The target is the ATP-dependent hsl protease ATP-binding subunit hslU (lapA) from Pseudomonas.

Target sequence (residues cited without a prefix): MSKIASPVSQARDSYELVGRRIQRLIAAPGVQKVQVVTVARNDDESPEAWQQVLQEIEDTSGVRMERLESGAVRIGWREYCEA

Starting antibody Fv (heavy chain H:, light chain L:, each numbered sequentially): VH: EVQLVESGGGLVQPGGSLRLSCEASEISFGFYGMNWVRQAPGKGLEWVSIIYLFSFTEYADSVKGRFTISRDNSKNTMYLQMNSLRAEDTAVYYCARSDFAGLFDFWGQGTLVTVSS VL: QSVLTQPPSVSAAPGQKVTISCSGSSSNIGYKYVSWYQQLPGTAPKLLIYDNDKRPSGIPDRFSGSKSGTSATLGITGLQTGDEADYYCGTYDYIDLYSVFGGGTKLTVL

The predicted pose of the binder on its target:
């Protein structure tokens, strides 16, 4: 055997955990009422995973993303984008 | 124009397998959810599965362990691998995109799966 | 609690008004926006009402939605024979991140 397969899932697991947290924030009833949310990276989240998730959100049609000086982002959709 | 096109339906015996595909044109999946929703003949809509980005998935209890959803963003395509099929899985299977509020804003025209001896 | 209940059928004559109810719980309709989908015979469902009471472009204003407590209502005025369809309410479960449909209501226009 010329190669040993390494665990391949750790970076993907970090990315999926960040993505799931943001999906839950987006789904929250208060957020759904105004169709905008401000999110920041948690201290225990990979900066690389955070940036990858932000890139996917920014690339999503119908979504407006504003990066703030604090490093947080404001994500808006539908009526927020129309207002 | 924006389209979701399902394929891979057909006739299969109980215990068999099928793989459905859904290809999107003129829209990207992005951070939105991609869903399978099914409708048995003469019955209502039943949500089956959702995939968000990078294998973040959920399934209806009736299909857990038998069905696997996946997506390939580079091909703008999602898949449903259906194993251990049962007669109650007979339905038209729709592909649908859900927005951040879970609203199904785009639907395909469906593909028929018939599970019969 | 995860179940949305609709009457199985309603009927009315052309030109009349009909309402279709969707009963749920505080955990679905109470907290969440309600959507409505129209399914014409032999076709895929299509979005009819979103965010409780809003119409997508192309949906006439004789279709309306409202929500009160744990119930939502679709109203259709000026009924036409082309409105004969199945109508489904829906909400999104934000805890498990999947969607819930009502059982559907068949509208017959006599």
């Amino acid at each position: 055997m010329s190669k040993i397969a390494s665990p391949v899932s750790q970076a993907r697991d970090s990315y999926e955990l960040v993505g799931r947290r943001i999906q839950r924030l987006i789904a929250a009833p208060g957020v759904q009422k105004v169709q905008v949310v401000t999110v920041a990276r948690n201290d225990d989240e990979s900066p690389e995973a955070w940036q990858q998730v932000l890139q996917e959100i920014e690339d999503t049609s119908g979504v407006r993303m504003e990066r703030l000086e604090s490093g947080a982002v404001r994500i808006g959709w539908r009526e927020y984008c129309e207002a | 124009e924006v389209q979701l096109v399902e394929s891979g339906g057909g006739l299969v015996q109980p215990g068999g397998s099928l793989r459905l595909s859904c290809e999107a044109s003129e829209i990207s999946f992005g951070f939105y959810g991609m869903n399978w929703v099914r409708q048995a003949p003469g019955k209502g809509l039943e949500w089956v599965s959702i995939i968000y980005l990078f294998s973040f998935t959920e399934y209806a209890d009736s299909v857990k362990g038998r069905f696997t959803i996946s997506r390939d963003n580079s091909k703008n395509t999602m898949y449903l691998q259906m194993n251990s099929l049962r007669a109650e899985d007979t339905a038209v299977y729709y592909c649908a995109r859900s927005d951040f509020a879970g609203l199904f804003d785009f639907w395909g025209q469906g593909t028929l799966v018939t599970v019969s001896s | 609690q995860s179940v949305l209940t609709q009457p199985p059928s309603v009927s009315a004559a052309p030109g009349q008004k009909v309402t279709i109810s969707c009963s749920g719980s505080s955990s679905n309709i109470g907290y969440k926006y309600v959507s409505w989908y129209q399914q014409l015979p032999g076709t895929a469902p299509k979005l009819l009402i979103y965010d409780n009471d809003k119409r997508p472009s192309g949906i006439p204003d004789r279709f309306s939605g409202s929500k009160s407590g744990t119930s939502a209502t679709l109203g259709i005025t000026g009924l036409q024979t082309g409105d004969e369809a199945d109508y489904y309410c829906g909400t999104y479960d934000y805890i498990d991140l999947y969607s819930v449909f009502g059982g559907g209501t068949k509208l017959t226009v006599l």

All structures and binding outcomes here are predictions, with no experimental measurements behind them.

## Design 1: H:F100T

The predicted effect of H:F100T on binding, judged against the parent (the best design so far), is a large reduction. In CDR-H3, H:F100 rests against I26, V63 and W77 and makes a backbone hydrogen bond to Q32. Threonine is probably too small and polar to cover this hydrophobic patch, and the mutant has no reliable binding mode. The parent stays.

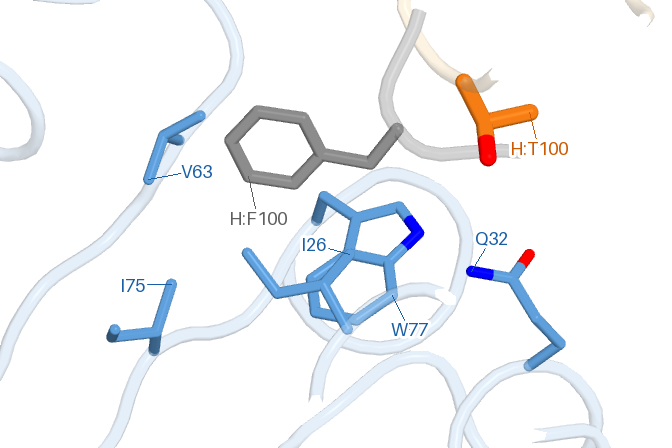
H:F100T overlaid on the parent's pose near I26, V63 and W77, with the old side chain gray, the new one orange and target residues blue. Here and below, any dashes link polar atoms that lie close in one sampled model; the discussion ignores those that don't recur across predictions.

## Design 2: H:F100R, H:L103I

As I read the prediction, H:F100R with H:L103I is a loss for binding. Arginine would bring charge to the same hydrophobic patch, making it a likelier cause than the change at H:L103, which only grazes R78. The mutant's placement is uncertain, and both mutations are dropped.

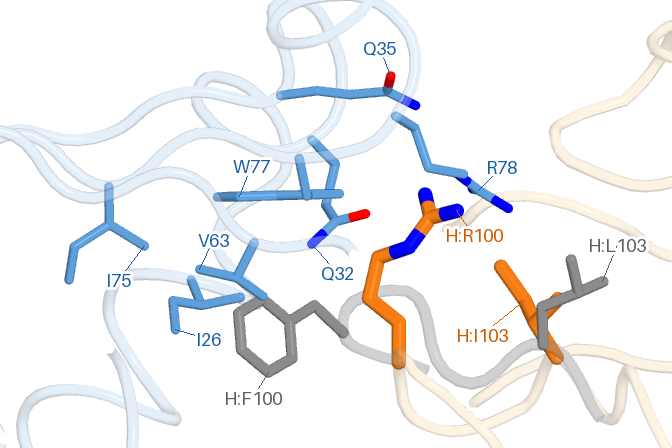
H:F100R and H:L103I overlaid on the parent's pose near I26, W77 and R78.

## Design 3: H:Y32T, H:D99E

The computed verdict on H:Y32T with H:D99E is reduced binding. In CDR-H1, H:Y32 lies against T60 and V63 and hydrogen-bonds to the S61 backbone, while H:D99 in CDR-H3 forms a salt bridge with R78. Threonine shortens one side chain and glutamate lengthens the other, so either could spoil the fit. No dependable complex emerges, and the parent stays.

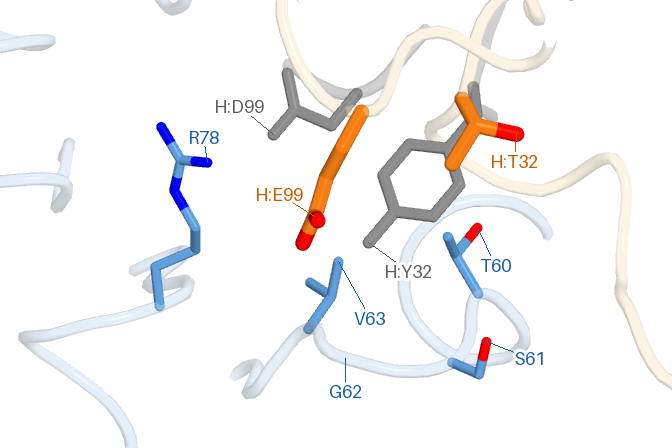
H:Y32T and H:D99E overlaid on the parent's pose near T60, S61 and R78.

## Design 4: H:A101F, L:L97F

The modelled outcome of H:A101F with L:L97F is a loss of binding. H:A101 sits at the edge of contact with Q32 and R78, and L:L97 in CDR-L3 leans on R24. The added rings may crowd these sites, though the mutant's pose is too uncertain to tell. Neither is kept.

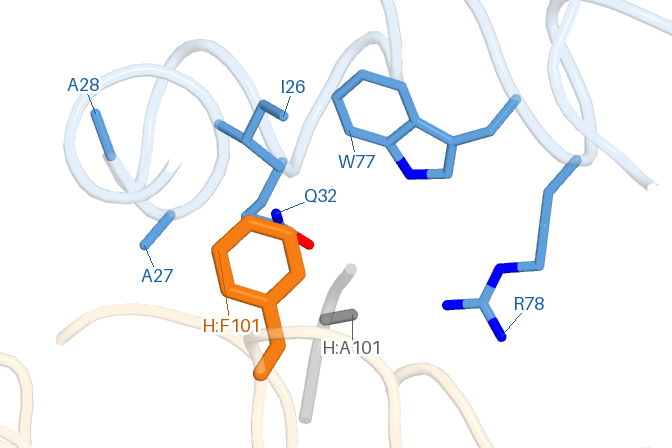
H:A101F overlaid on the parent's pose near A27, Q32 and R78.

## Design 5: H:F31N, H:F54Y

The predicted effect of H:F31N with H:F54Y is a reduction in binding. H:F31 nestles among G19, I22, Q23, V53 and I57 on the target's helices, and H:F54 in CDR-H2 meets Y15. Trading a well-surrounded ring for a small amide plausibly costs more than adding a hydroxyl, but there is no trustworthy pose to check. Both are dropped.

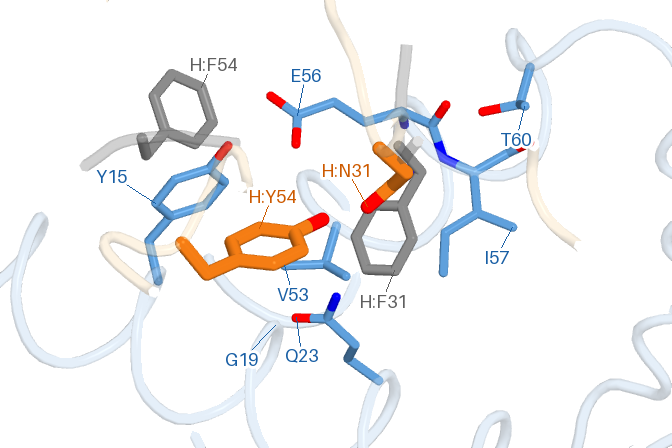
H:F31N and H:F54Y with Y15, G19, Q23, V53 and I57.

## Design 6: L:Y33G

The way I see it, L:Y33G is a predicted loss for binding. This CDR-L1 tyrosine lies along Q32 and K33 and hydrogen-bonds to their backbone. Glycine removes both ring and hydroxyl, and may also loosen the loop. The mutant cannot be placed reliably, and tyrosine stays.

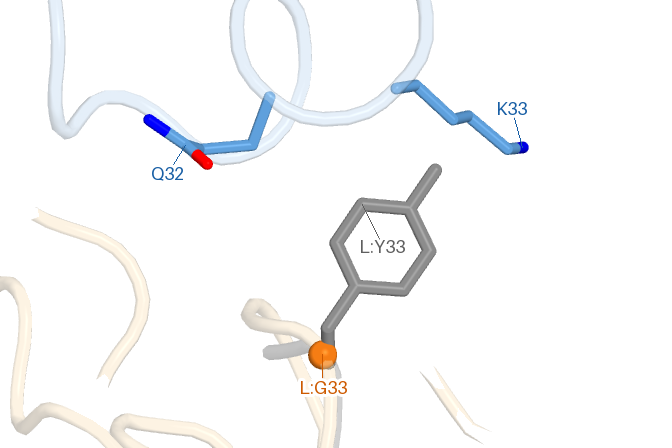
L:Y33G overlaid on the parent's pose beside Q32 and K33.

## Design 7: H:F31R, H:D99G

The verdict on H:F31R with H:D99G is reduced predicted binding. Arginine puts charge where the ring meets I22, V53 and I57, and glycine removes the carboxylate that pairs with R78. Either could explain why no convincing complex is found. The parent stays.

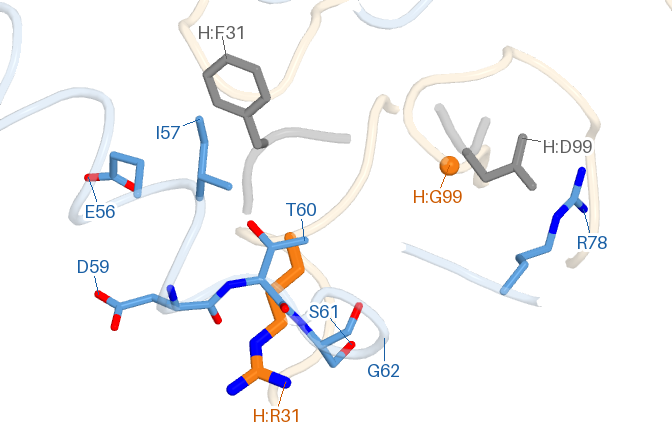
H:F31R and H:D99G overlaid on the parent's pose near I57, T60 and R78.

## Design 8: H:F56E, H:F100Y

The expected outcome of H:F56E with H:F100Y is weaker binding. In CDR-H2, H:F56 covers R20 and Q23. Glutamate could in principle pair with R20, but it gives up that broad surface, while tyrosine adds a hydroxyl that may be costly to bury near I26, V63 and W77. The pose is unresolved, and neither mutation is kept.

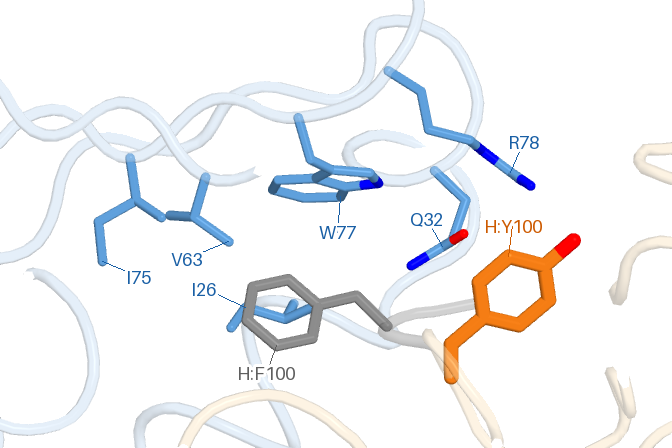
H:F100Y overlaid on the parent's pose near I26, V63 and W77.

## Design 9: H:G30S, H:F56L

Judged against the parent, the computed effect of H:G30S with H:F56L is a reduction in binding. H:G30 only brushes T60, but glycine may permit a loop shape that serine resists. Leucine stays hydrophobic while losing the flat face that meets R20 and Q23. The geometry is uncertain, the effects cannot be separated, and the parent stays.

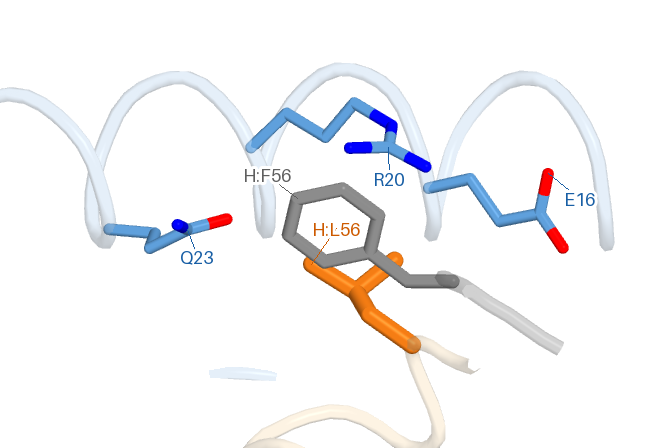
H:F56L with E16, R20 and Q23.

## Design 10: H:Y52H

As I read the prediction, H:Y52H is a gain for binding. The CDR-H2 tyrosine touches Q23, whereas the smaller histidine holds no lasting target contact. Elsewhere, H:F31 exchanges Q23 and I57 for V63 and W77, H:F54 gains G19, and H:Y32 loses its hydrogen bond to S61. The benefit therefore seems indirect, perhaps because a smaller ring lets nearby residues settle differently. This design becomes the parent.

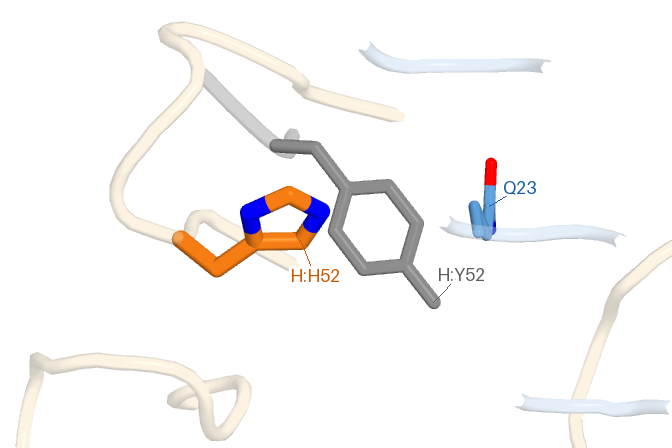
H:Y52H beside Q23.

## Design 11: H:D99E

The computed verdict on H:D99E is reduced binding. The charge is unchanged, yet the salt bridge to R78 disappears and glutamate merely skims Q32 and Q35. H:L53 also loses E56, and L:Y31 loses P29 and Q32, despite new packing elsewhere. In this pose, the extra methylene apparently misplaces the carboxylate. The parent keeps aspartate.

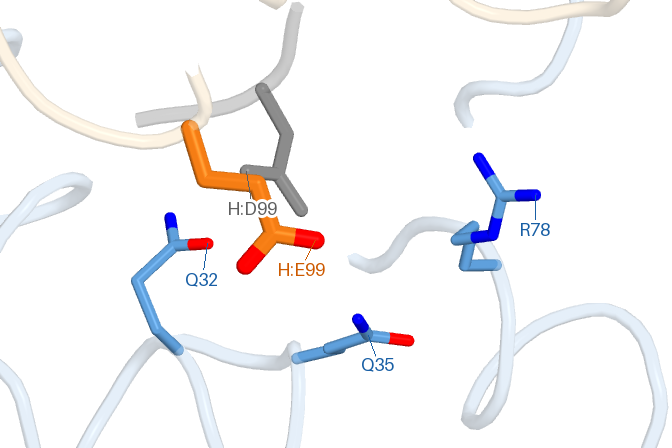
H:D99E with Q32, Q35 and R78.

## Design 12: H:A101P

The modelled outcome of H:A101P is a large loss of binding. H:A101 has no stable target contact in this parent, so lost contacts do not explain it. Proline restricts the backbone and may disfavor the CDR-H3 shape this particular parent uses. No reliable pose results, and the mutation is dropped.

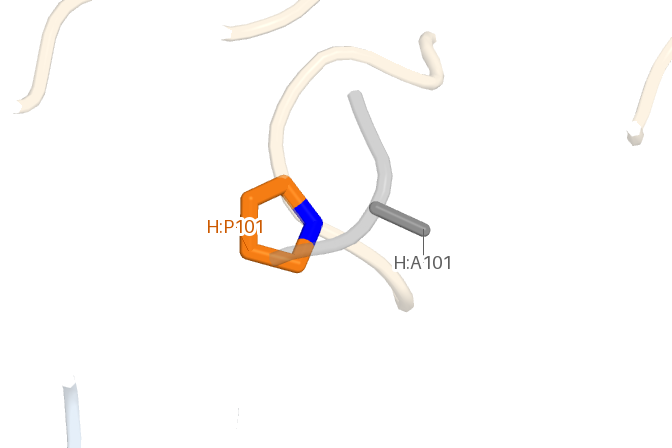
H:A101P overlaid on the parent's pose, with no target residue close enough to draw.

## Design 13: H:F29N, H:L53T

The predicted effect of H:F29N with H:L53T on binding is an improvement. H:F29 has no regular partner on the target, while H:N29 reaches D59. H:T53 trades leucine's contact with E56 for a backbone hydrogen bond to Y15. The pose shifts, moving H:F31 from I26, V63 and W77 to Q23, V53 and I57. Smaller polar residues may suit these sites near acidic side chains, though neither mutation can be credited alone. Both enter the parent.

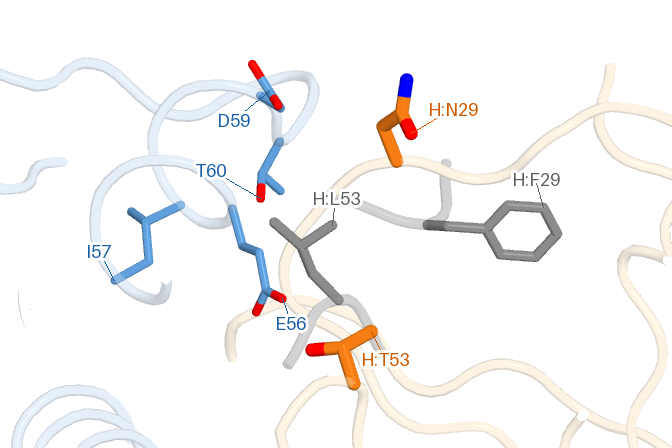
H:L53T and H:F29N with E56, I57, D59 and T60.

## Design 14: H:F56Y, L:D51S, L:Y94G, L:I95T

The way I see it, combining H:F56Y, L:D51S, L:Y94G and L:I95T is a predicted loss for binding. H:Y56 keeps R20 but loses E16. In CDR-L2, L:S51 gives up the salt bridge to R78 and the hydrogen bond to Q35. In CDR-L3, L:G94 replaces ring contacts across R24, A27, A28 and P29 with a backbone hydrogen bond to Q23, and L:T95 touches A27 instead of bonding to R24. New heavy-chain hydrogen bonds to S61 and E56 apparently fail to compensate, and the parent stays.

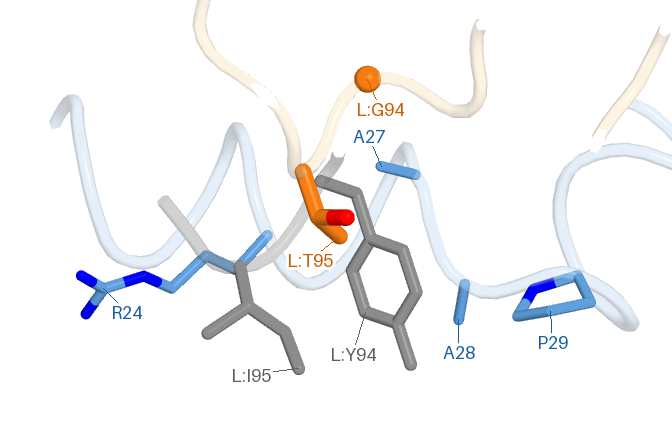
L:Y94G and L:I95T with R24, A27, A28 and P29.

## Design 15: H:D99E, L:Y31D

The verdict on H:D99E with L:Y31D is sharply reduced predicted binding. Here H:E99 preserves the R78 salt bridge, but L:D31 scarcely reaches P29, on which the tyrosine rests. Aromatic rings pair well with proline, so that loss may matter, although it is not tested alone. Amid other rearrangements, H:T53 also loses its bond to Y15. Neither mutation is kept.

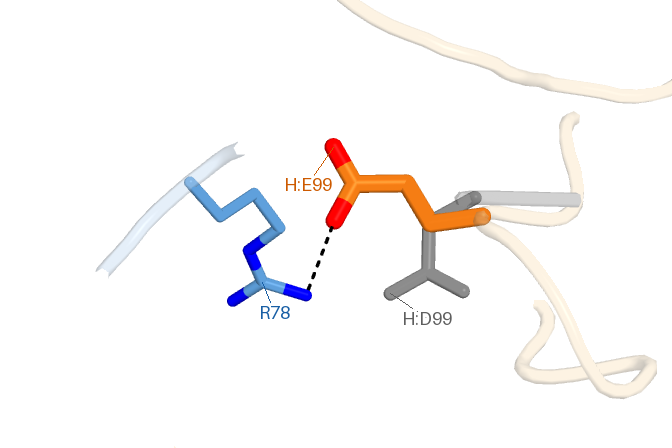
H:D99E beside R78, with the parent overlaid on the new pose.

## Design 16: H:F56L, H:D99E, H:A101P, L:K32F

The computed outcome of H:F56L, H:D99E, H:A101P and L:K32F together is a gain in binding. H:L56 retains E16 and R20 and adds G19 and Q23. H:E99 holds R78 through both a salt bridge and a backbone hydrogen bond. H:P101 sits against A27 and Q32, where alanine makes only glancing contacts, and L:F32 covers A27 and P29, where lysine has no steady partner.

The pose shifts too. H:N29 and H:G30 gain hydrogen bonds to S61, and H:F31 leaves Q23 and V53 and gains I26. Each of these heavy-chain mutations appears in an earlier losing design, so their value seems to depend on their neighbors and the pose. Nothing isolates L:K32F as the cause. All four are carried forward.

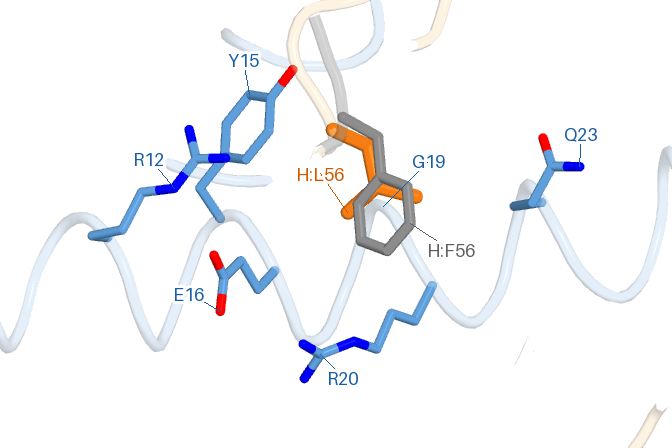
H:F56L with E16, G19, R20 and Q23, the parent overlaid on the new pose.

## Design 17: H:G30S, H:F54W, H:P101V, L:Y33D

The predicted effect of H:G30S, H:F54W, H:P101V and L:Y33D is a reduction in binding. H:W54 extends beyond G19 and I57 to Y15, Q23, V53 and E56, and L:D33 turns a faint contact with K33 into a salt bridge. However, H:S30 loses the backbone pairing with S61, H:V101 loses Q32, and backbone hydrogen bonds vanish from H:F31 to R78 and from H:S55 to Y15 and E56. These losses probably outweigh the added contacts. The parent stays.

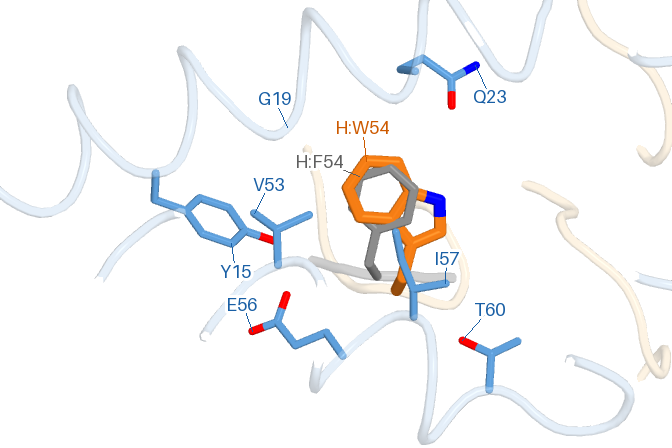
H:F54W with Y15, G19, Q23, V53, E56 and I57.

## Design 18: H:N29V, H:F31I, H:L56V, L:Y94F

As I read the prediction, combining H:N29V, H:F31I, H:L56V and L:Y94F is a large loss for binding. H:V29 lacks the amide and lets go of S61, G62 and R78. H:I31 holds on to R78 but abandons the ring's site among I26, I57, V63, I75 and W77. The shorter H:V56 only grazes Q23, while L:F94 keeps its backbone bond to R24. The heavy-chain changes are thus the likelier causes, and the parent stays.

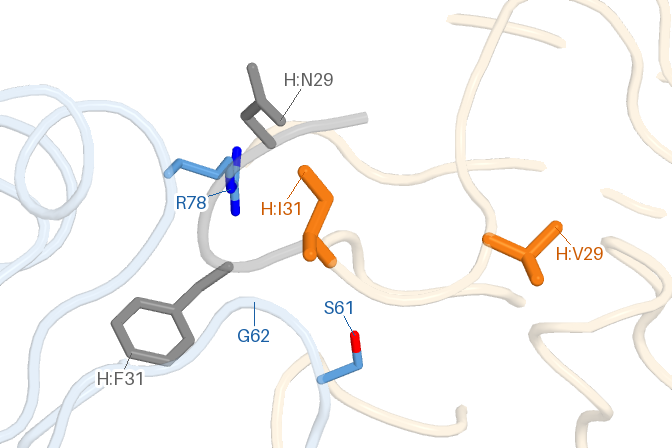
H:F31I and H:N29V with S61, G62 and R78, the parent overlaid on the new pose.

## What the target wants

The best overall is design 16, predicted to bind far better than the start and modelled with a confident interface. It carries H:F29N, H:Y52H, H:L53T, H:F56L, H:D99E, H:A101P and L:K32F.

Final sequence: VH: EVQLVESGGGLVQPGGSLRLSCEASEISNGFYGMNWVRQAPGKGLEWVSIIHTFSLTEYADSVKGRFTISRDNSKNTMYLQMNSLRAEDTAVYYCARSEFPGLFDFWGQGTLVTVSS VL: QSVLTQPPSVSAAPGQKVTISCSGSSSNIGYFYVSWYQQLPGTAPKLLIYDNDKRPSGIPDRFSGSKSGTSATLGITGLQTGDEADYYCGTYDYIDLYSVFGGGTKLTVL

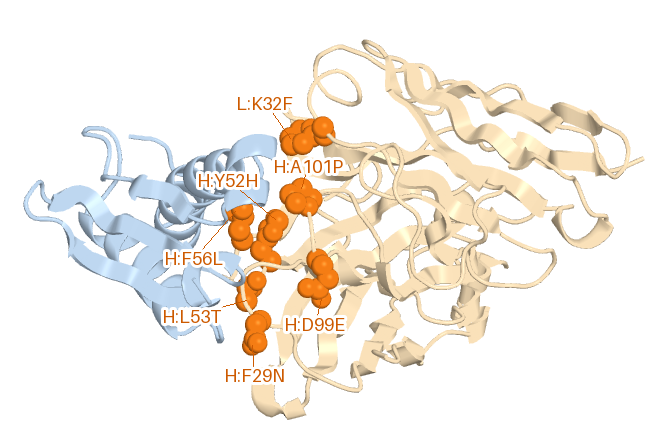
The final complex, with the target pale blue, the binder pale orange and side chains that differ from the start as orange spheres.

The predictions favor a phenylalanine on the hydrophobic patch around I26, V63 and W77. H:F100 supplies it in the starting pose and H:F31 in the final one, and every design replacing either fares worse. They also favor aromatic rings at L:31 and L:32 against P29, with H:P101 and L:Y92 beside A27. Along the helix bearing R20, the favored set combines hydrophobic H:F54, H:L56 and L:L97, acidic H:E58 for a salt bridge, and histidine rather than tyrosine at H:52.

The target's loops are best met by an acid at H:99 that reaches R78, small polar residues at H:29 and H:53 near S61 and T60, and glycine at H:30 for backbone pairing with S61.

The predictions argue against small or charged replacements for the rings in contact, and against added bulk that comes at the expense of backbone hydrogen bonds. They also favor keeping the final combination together, since H:D99E and H:A101P each weaken predicted binding alone, yet both belong to the best design.